# Changing a nanobody against a halobacterial Hth domain-containing protein

The target is an Hth domain-containing protein from Halobacteria, possibly one domain of it: MGNPERDNETGKFTVKYPREDFLEAIRKNGGMAGTSDIAESIGVIRETAYKKLKRMEEDGEVNSQRVGNSLVWTIEGHSEE

The starting binder is a nanobody, numbered sequentially along its chain: QVQLVESGGGLVQAGGSLRLSCAASGSTTPIAITGWYRQAPGKQRELVAVINSIGKAYYADSVEGRSTISSDNAKNTVYLQLSSLKPEDTAVYYCNAGLYVSPNSYRMYDYWGQGTQVTVSS

Computed backbone of the complex, before any changes:
Amino acid sequence: MGNPERDNETGKFTVKYPREDFLEAIRKNGGMAGTSDIAESIGVIRETAYKKLKRMEEDGEVNSQRVGNSLVWTIEGHSEE
Amino acid sequence: QVQLVESGGGLVQAGGSLRLSCAASGSTTPIAITGWYRQAPGKQRELVAVINSIGKAYYADSVEGRSTISSDNAKNTVYLQLSSLKPEDTAVYYCNAGLYVSPNSYRMYDYWGQGTQVTVSS
């Protein structure tokens, strides 16, 4: 089972910007990135990135910390101990 | 083993400047993320500034405009330049570094320095 269902581009809902794209954006940004930098890497507005990242945080995939006006995101430490 | 050594703290008059250094030793991998934290007496430790492995930096409101974090990857050293210092900047400053365990793991081990005292007199 690969990606979520995608219509022929006629406007039906598809999953845009899967979670792996966000994890990759964080990794490409040196392992830690602000919401704005992640949004820029994905090509979405900041609010869209924020909402997705918050859901990912609720699911334990990323962590956030506020630094000034930025929420800074890291990939959840994967304690495989 | 990995050790972080802070330096550059001291006593300085308000309005002055200090440059803090955090040098990593014993690391077999590059530092991915480095942050500076501080803890004033009776307060919780708070993040001051953080820099990632590609050089992008983020600053807490309390020091934005008065601080610069930078890295020298050849020396495995991260610097925090503080200027226009105020008495409320008085604290022990700690560096924190995260290193990936392996190229295929998102897991990081965190390391902390012992801290360097910054005291700002009026």

Every structure and outcome below comes from comparing computer predictions, and none is measured.

Mutant 1. Do phenylalanine in place of the binder's Tyr58 and histidine in place of Tyr106 weaken or strengthen association with the target? Result: Neither, as predicted, so the starting binder remains the parent sequence. Phe58 keeps its packing but lacks the hydroxyl that hydrogen-bonds to target Gly34 and Asp37. His106 still lies against target Arg27 and Ile75, trading contact with His78 for a hydrogen bond to Arg27.

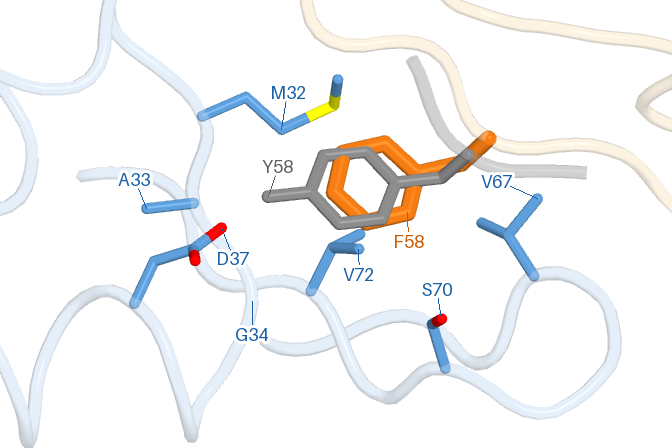
Phenylalanine in place of Tyr58 near target Met32, Asp37 and Val67, with the old side chain gray, the new one orange and target residues blue. Dashes in these pictures mark polar contacts in a single prediction; the discussion ignores those that don't recur across predictions.

Mutant 2. Is the binder stickier with proline in place of its Lys56, serine in place of Tyr106 and glutamine in place of Arg107? Result: No, it is predicted to be far less sticky. The complex cannot be modelled reliably. Removing Lys56's salt bridge to target Asp37 or Tyr106's ring could be responsible, but the changes are not separated.

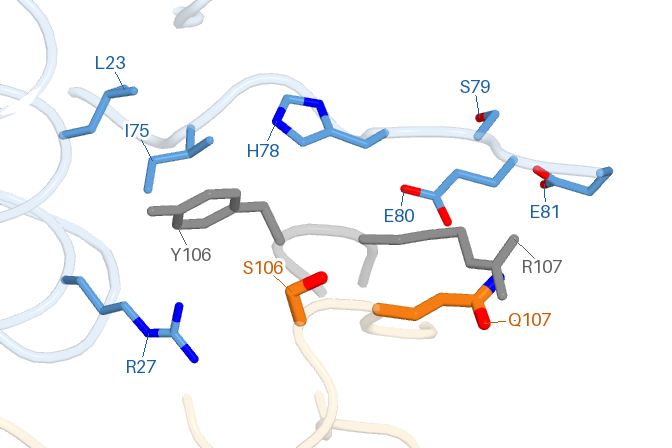
Serine in place of Tyr106 and glutamine in place of Arg107, overlaid on the earlier pose near target Arg27, Ile75 and His78.

Mutant 3. Do arginine in place of the binder's Lys56 and histidine in place of Arg107 favour or disfavour binding? Result: Neither, in the prediction, and the parent sequence stays. Arg56 preserves the positive charge and the salt bridge to target Asp37. His107 still meets target His78 and adds a hydrogen bond to the Glu76 backbone, without evident net benefit.

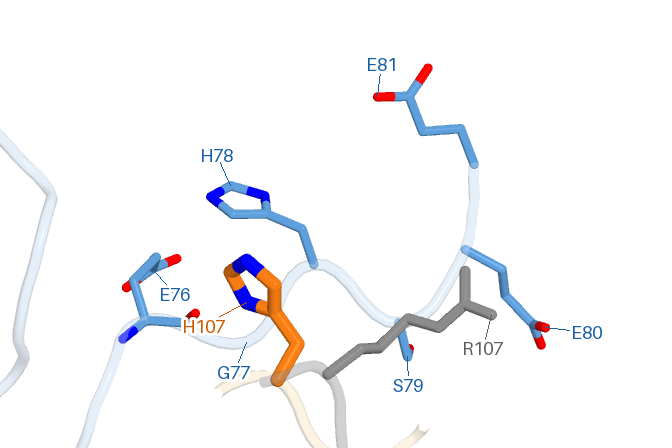
Histidine in place of Arg107 near target Glu76 and His78.

Mutant 4. Does leucine in place of the binder's Met108 weaken or strengthen association? Result: It strengthens predicted association, and this becomes the parent sequence. Met108, in the CDR3 loop, only grazes target Gly31. Leu108 forms a backbone hydrogen bond with target His78, against which binder Tyr109 now rests. Since that bond involves no side chain, leucine may help by settling the loop's shape.

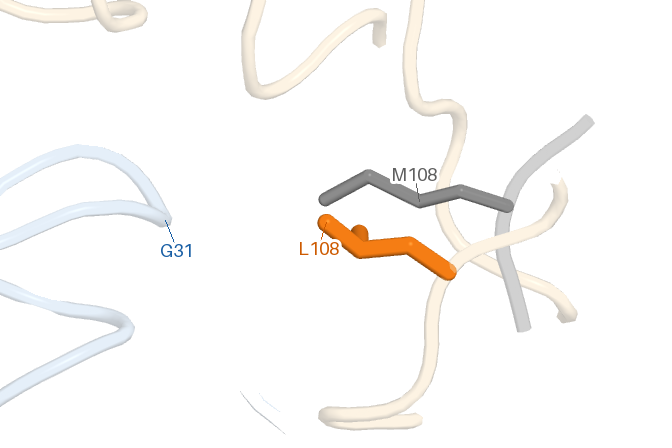
Leucine in place of Met108 near target Gly31.

Mutant 5. Is the binder stickier with leucine in place of its Tyr109 and glycine in place of Asp110? Result: Yes, it is modelled as stickier, and both changes carry forward. Leu109 gives up most of tyrosine's contact with target His78 and Glu80, and Gly110 has no lasting partner, so local contacts do not explain the gain. Removing a negative charge near target Glu80 might help.

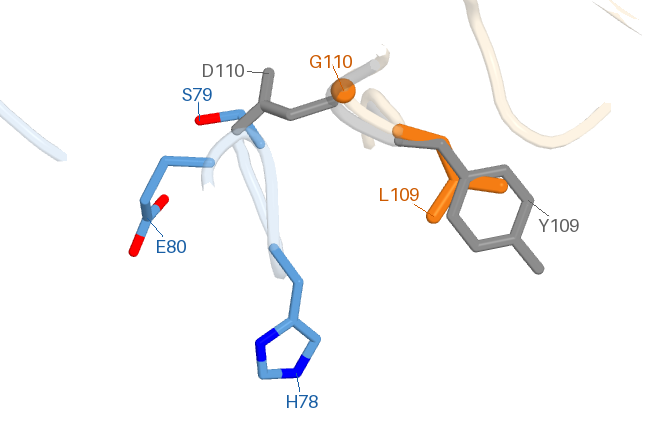
Leucine in place of Tyr109 and glycine in place of Asp110 near target His78, Ser79 and Glu80.

Mutant 6. Do threonine in place of the binder's Ile54 and glutamine in place of Ser105 favour or disfavour binding? Result: They strongly disfavour predicted binding and are dropped. In CDR2, the smaller, more polar Thr54 only skims target Asn29 and Gly30, which isoleucine covers. In CDR3, Gln105 loses the hydrogen bond from serine's backbone to target Arg27. Either loss could matter.

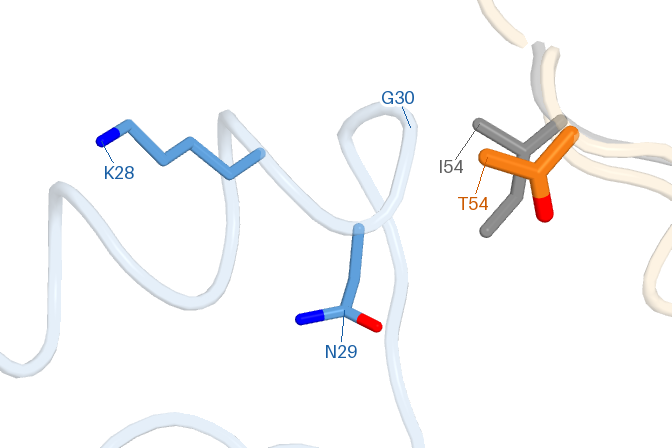
Threonine in place of Ile54 near target Lys28, Asn29 and Gly30.

Mutant 7. Does association weaken or strengthen with glycine in place of the binder's Thr29, lysine in place of Ile54 and asparagine in place of Tyr58? Result: Computed association weakens, and the parent sequence stands. Gly29 makes no stable contact, and Lys54 still covers target Asn29 and Gly30. Suspicion falls on Asn58, which hydrogen-bonds to target Ser70 but no longer reaches Met32, Gly34 or Val72.

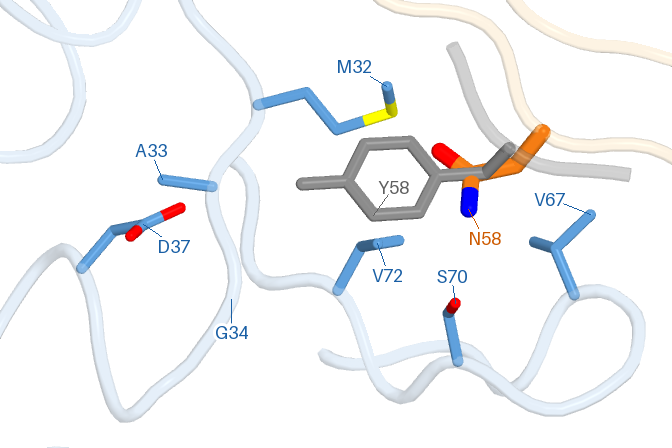
Asparagine in place of Tyr58 near target Met32, Ser70 and Val72.

Mutant 8. Does glycine in place of its Asn104 make the binder stickier? Result: No, it is predicted to be less sticky and is set aside. Asn104 hardly meets target Arg27, yet replacing it shifts the binder. Binder Pro103 loses its hydrogen bond to that arginine, and Tyr106 leaves target Leu23 and Glu24. Glycine's flexibility may unsettle the loop that positions these neighbours.

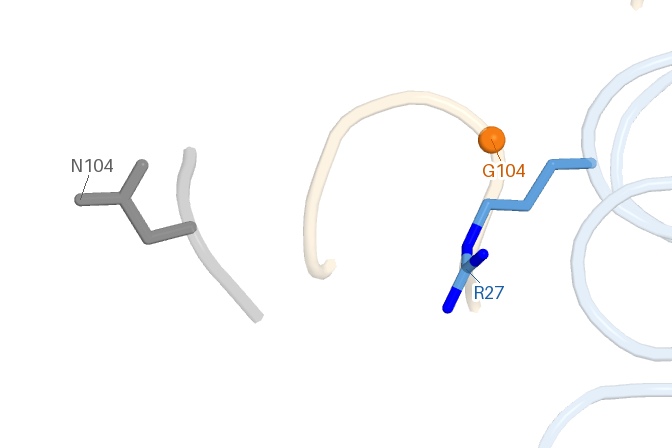
Glycine in place of Asn104 near target Arg27, with the old binder overlaid on the new pose.

Mutant 9. Do tryptophan in place of the binder's Val50 and valine in place of Asn52 favour or disfavour binding? Result: They heavily disfavour modelled binding and are discarded. No dependable arrangement of the complex emerges. Both original residues lie against target Met32, where tryptophan may be too bulky, and valine's side chain cannot reproduce Asn52's hydrogen bonds to the target backbone at Asn29 and Met32.

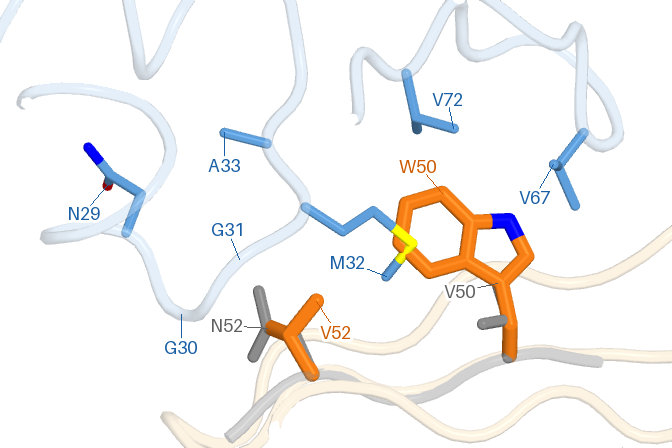
Tryptophan in place of Val50 and valine in place of Asn52, overlaid on the earlier pose near target Asn29 and Met32.

Mutant 10. Does asparagine in place of the binder's Tyr58, alone, weaken or strengthen association? Result: It weakens predicted association, leaving the parent sequence unchanged. Asn58 keeps touching target Val67 and hydrogen-bonds to Ser70, but loses the packing against Met32 and Val72 and the bond to Gly34. A short amide probably covers this largely hydrophobic patch less well than a ring.

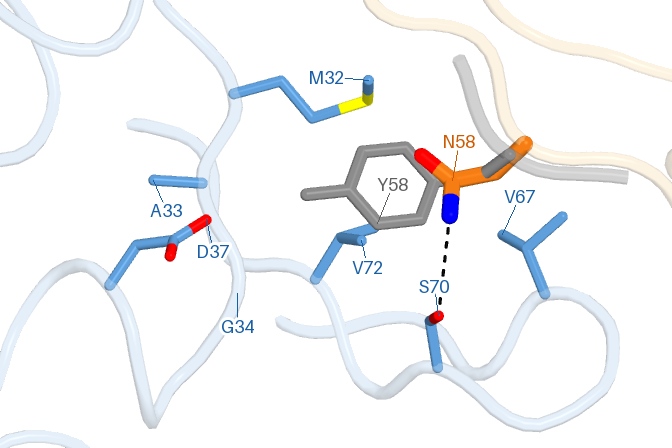
Asparagine in place of Tyr58 near target Met32, Gly34 and Val67.

Mutant 11. Is the binder stickier with asparagine in place of its Tyr59 and leucine in place of Tyr106? Result: No, it is computed to be much less sticky, and neither change is kept. Position 59 makes only glancing contact either way. Leu106 retains target Leu23, Arg27 and Ile75 but loses both packing and a hydrogen bond with Glu24, making it the likelier cause.

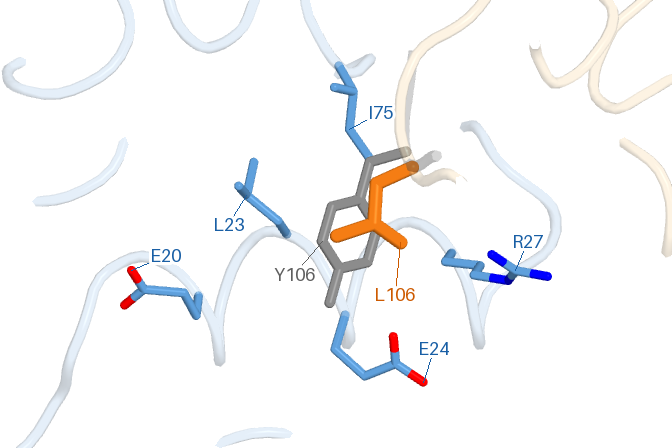
Leucine in place of Tyr106 near target Leu23, Glu24, Arg27 and Ile75.

Mutant 12. Do histidine in place of the binder's Ile33, aspartate in place of Pro103 and serine in place of Gly110 favour or disfavour binding? Result: Neither, by prediction, so the parent sequence holds. His33, in CDR1, gains a hydrogen bond to target Glu76, while binder Asn52 and Tyr58 lose packing against target Met32. Asp103 keeps the bond to target Arg27, which uses the binder's backbone, and Ser110 makes only faint contact.

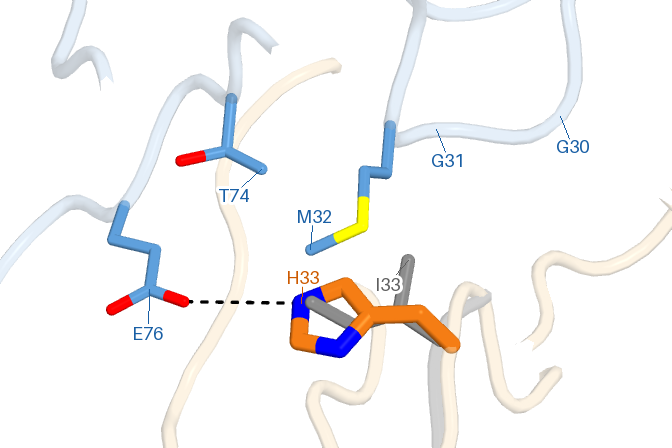
Histidine in place of Ile33 near target Met32 and Glu76.

Mutant 13. Does aspartate in place of the binder's Asn104 weaken or strengthen association? Result: Predicted association is about the same, and the change is not adopted. Despite its negative charge, Asp104 only brushes target Arg27 and forms no salt bridge. Being shaped like asparagine, it may preserve the loop where glycine does not.

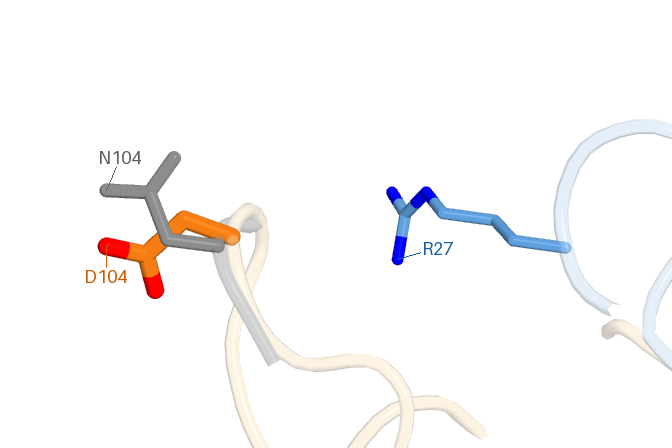
Aspartate in place of Asn104 near target Arg27.

Mutant 14. Is the binder stickier with valine in place of its Ile33, asparagine in place of Tyr58 and tyrosine in place of Gly98? Result: Yes, it is predicted to be stickier, and all three enter the parent sequence. Val33 contacts target Gly31 as well as Met32, and Tyr98 reaches target Gly77, where glycine offers no side chain. Binder Leu108 now leans on target Ile75, its backbone bond moving from Ile75 to His78. Asn58 makes the same contacts as when it is unfavourable alone, so its companions probably offset or alter that cost.

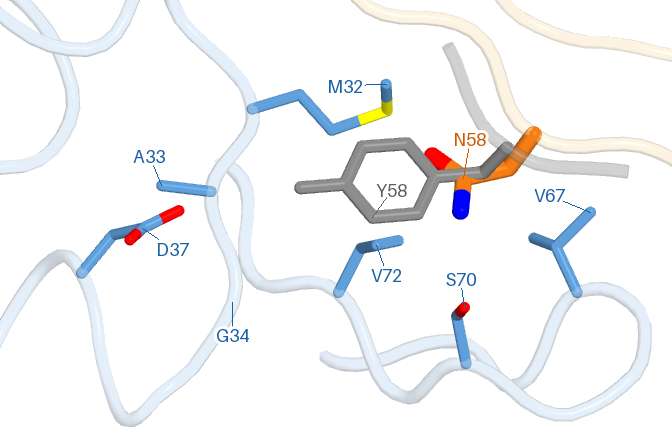
Asparagine in place of Tyr58 near target Met32, Val67 and Ser70.

Mutant 15. Does glycine in place of the binder's Ser53 favour or disfavour binding? Result: It disfavours computed binding, so serine stays. The bond between this residue's backbone and that of target Gly30 survives, but serine's side-chain hydrogen bond and packing disappear. A small hydroxyl seems well suited to this exposed stretch of target backbone.

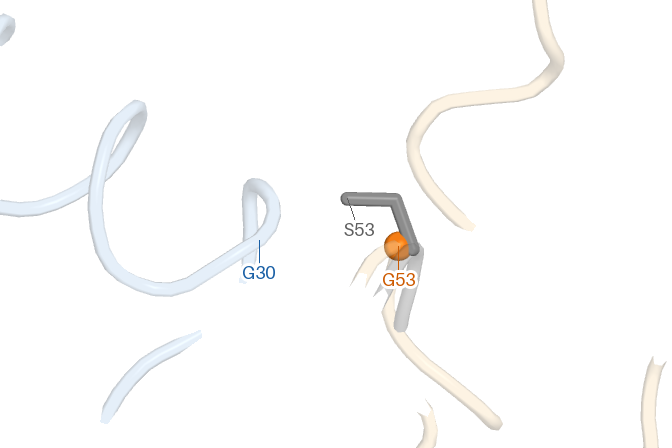
Glycine in place of Ser53 near target Gly30.

Mutant 16. Does serine in place of each of the binder's Tyr59, Asn96 and Tyr106 weaken or strengthen association? Result: It greatly weakens predicted association, and the mutant is dropped. The binder's placement is too uncertain to read new contacts. In the parent sequence, Tyr59 bonds through its backbone to target Gly68 and Asn96 has no regular partner, so losing Tyr106's broad contact with the target helix is a plausible cause.

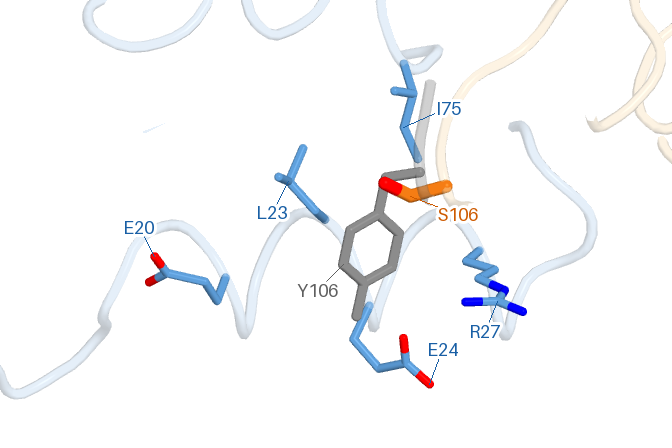
Serine in place of Tyr106 near target Leu23, Glu24 and Arg27.

Mutant 17. Is the binder stickier with proline in place of its Ser105, valine in place of Tyr106 and serine in place of Gly110? Result: No, it is modelled as far less sticky, and the parent sequence remains. Val106 holds only target Arg27, which loses its hydrogen bonds to binder positions 103 and 105. Ser110 lacks the backbone bonds that glycine now makes with target His78 and Glu80. The damage may be shared along CDR3.

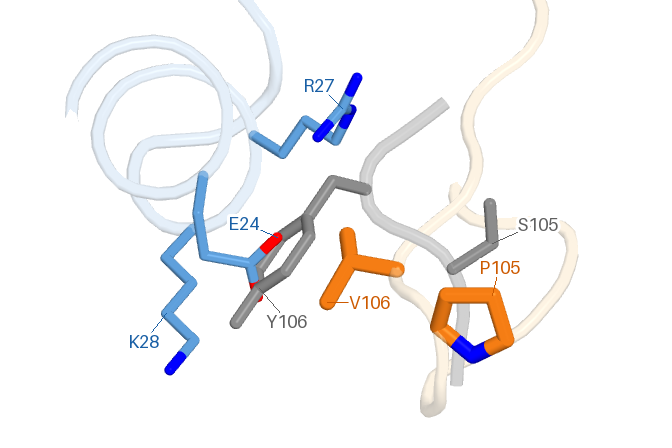
Proline in place of Ser105 and valine in place of Tyr106 near target Glu24 and Arg27, with the old binder overlaid on the new pose.

Mutant 18. Does leucine in place of the binder's Ile51 favour or disfavour binding? Result: It sharply disfavours predicted binding and is rejected. Both residues scarcely reach target Met32, so the contacts do not explain this. Isoleucine's branching close to the backbone might support the shape of CDR2.

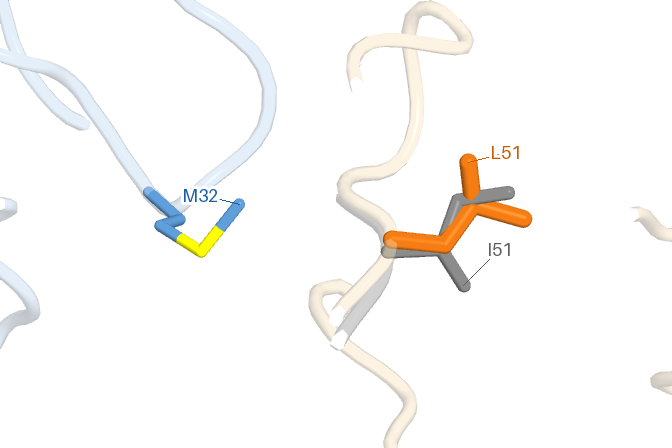
Leucine in place of Ile51 near target Met32.

Mutant 19. Does association weaken or strengthen with methionine in place of the binder's Ala32 and tryptophan in place of both Tyr98 and Tyr100? Result: Modelled association weakens, and none is retained. The methionine settles against target Gly30, Trp98 extends to target His78 and Ser79, and Trp100 reaches target Ile75. Meanwhile, binder Tyr106 loses Ile75, suggesting that the added bulk displaces a useful contact.

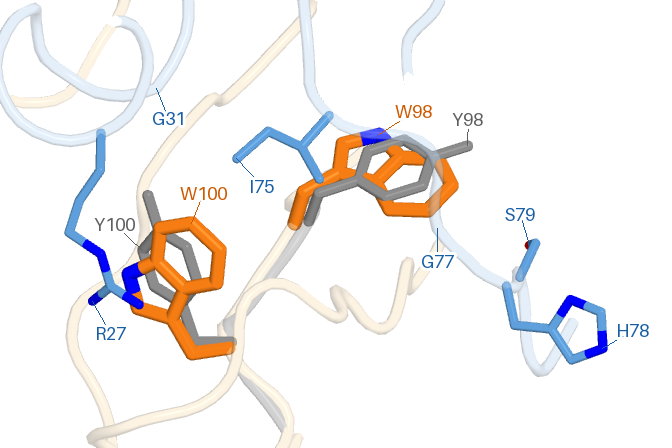
Tryptophan in place of Tyr98 and Tyr100 near target Arg27, Ile75 and Gly77.

The best design is mutant 14, predicted to bind far better than the start, with a confidently modelled interface. It carries Val33, Asn58, Tyr98, Leu108, Leu109 and Gly110: QVQLVESGGGLVQAGGSLRLSCAASGSTTPIAVTGWYRQAPGKQRELVAVINSIGKANYADSVEGRSTISSDNAKNTVYLQLSSLKPEDTAVYYCNAYLYVSPNSYRLLGYWGQGTQVTVSS

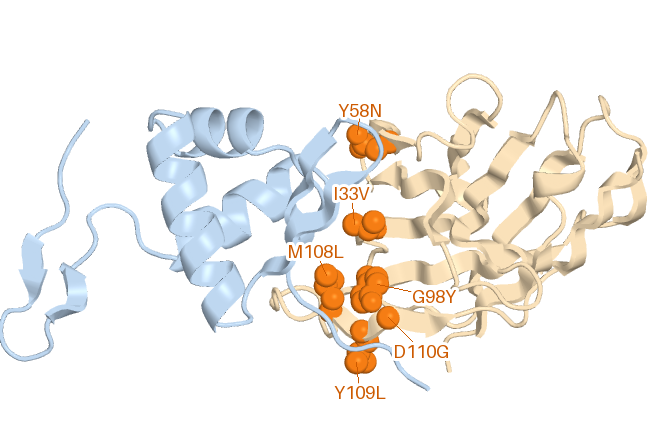
The final complex, with the target pale blue, the binder pale orange and side chains that differ from the start as orange spheres.

What does this target want from a binder? Around target Asn29 to Met32, the predictions favour small polar side chains that bond to backbone, as binder Asn52 and Ser53 do, flanked by compact hydrophobic ones at 33, 50 and 54. Lysine or arginine at binder position 56 pairs with target Asp37. At binder position 58, tyrosine beats asparagine in a direct comparison, although asparagine is accommodated alongside Val33 and Tyr98.

In CDR3, the predictions favour Tyr106, whose ring and hydroxyl engage target Leu23, Glu24, Arg27 and Ile75. Histidine, another polar ring, is tolerated in an early mutant, while every mutant with serine, leucine or valine there fares far worse, always alongside other changes. Leucine at binder position 108 helps on its own, whereas Tyr98, Leu109 and Gly110 arrive only in combinations. Much of this loop's hold comes from its backbone, with 103 and 105 bonding to target Arg27, and 108 and 110 to the target's tail at His78 and Glu80.

The predictions argue against glycine at binder positions 53 or 104 and leucine at 51, and less directly against tryptophan at 50, 98 or 100. They favour preserving the residues that appear to shape the two loops, even those that hardly touch the target.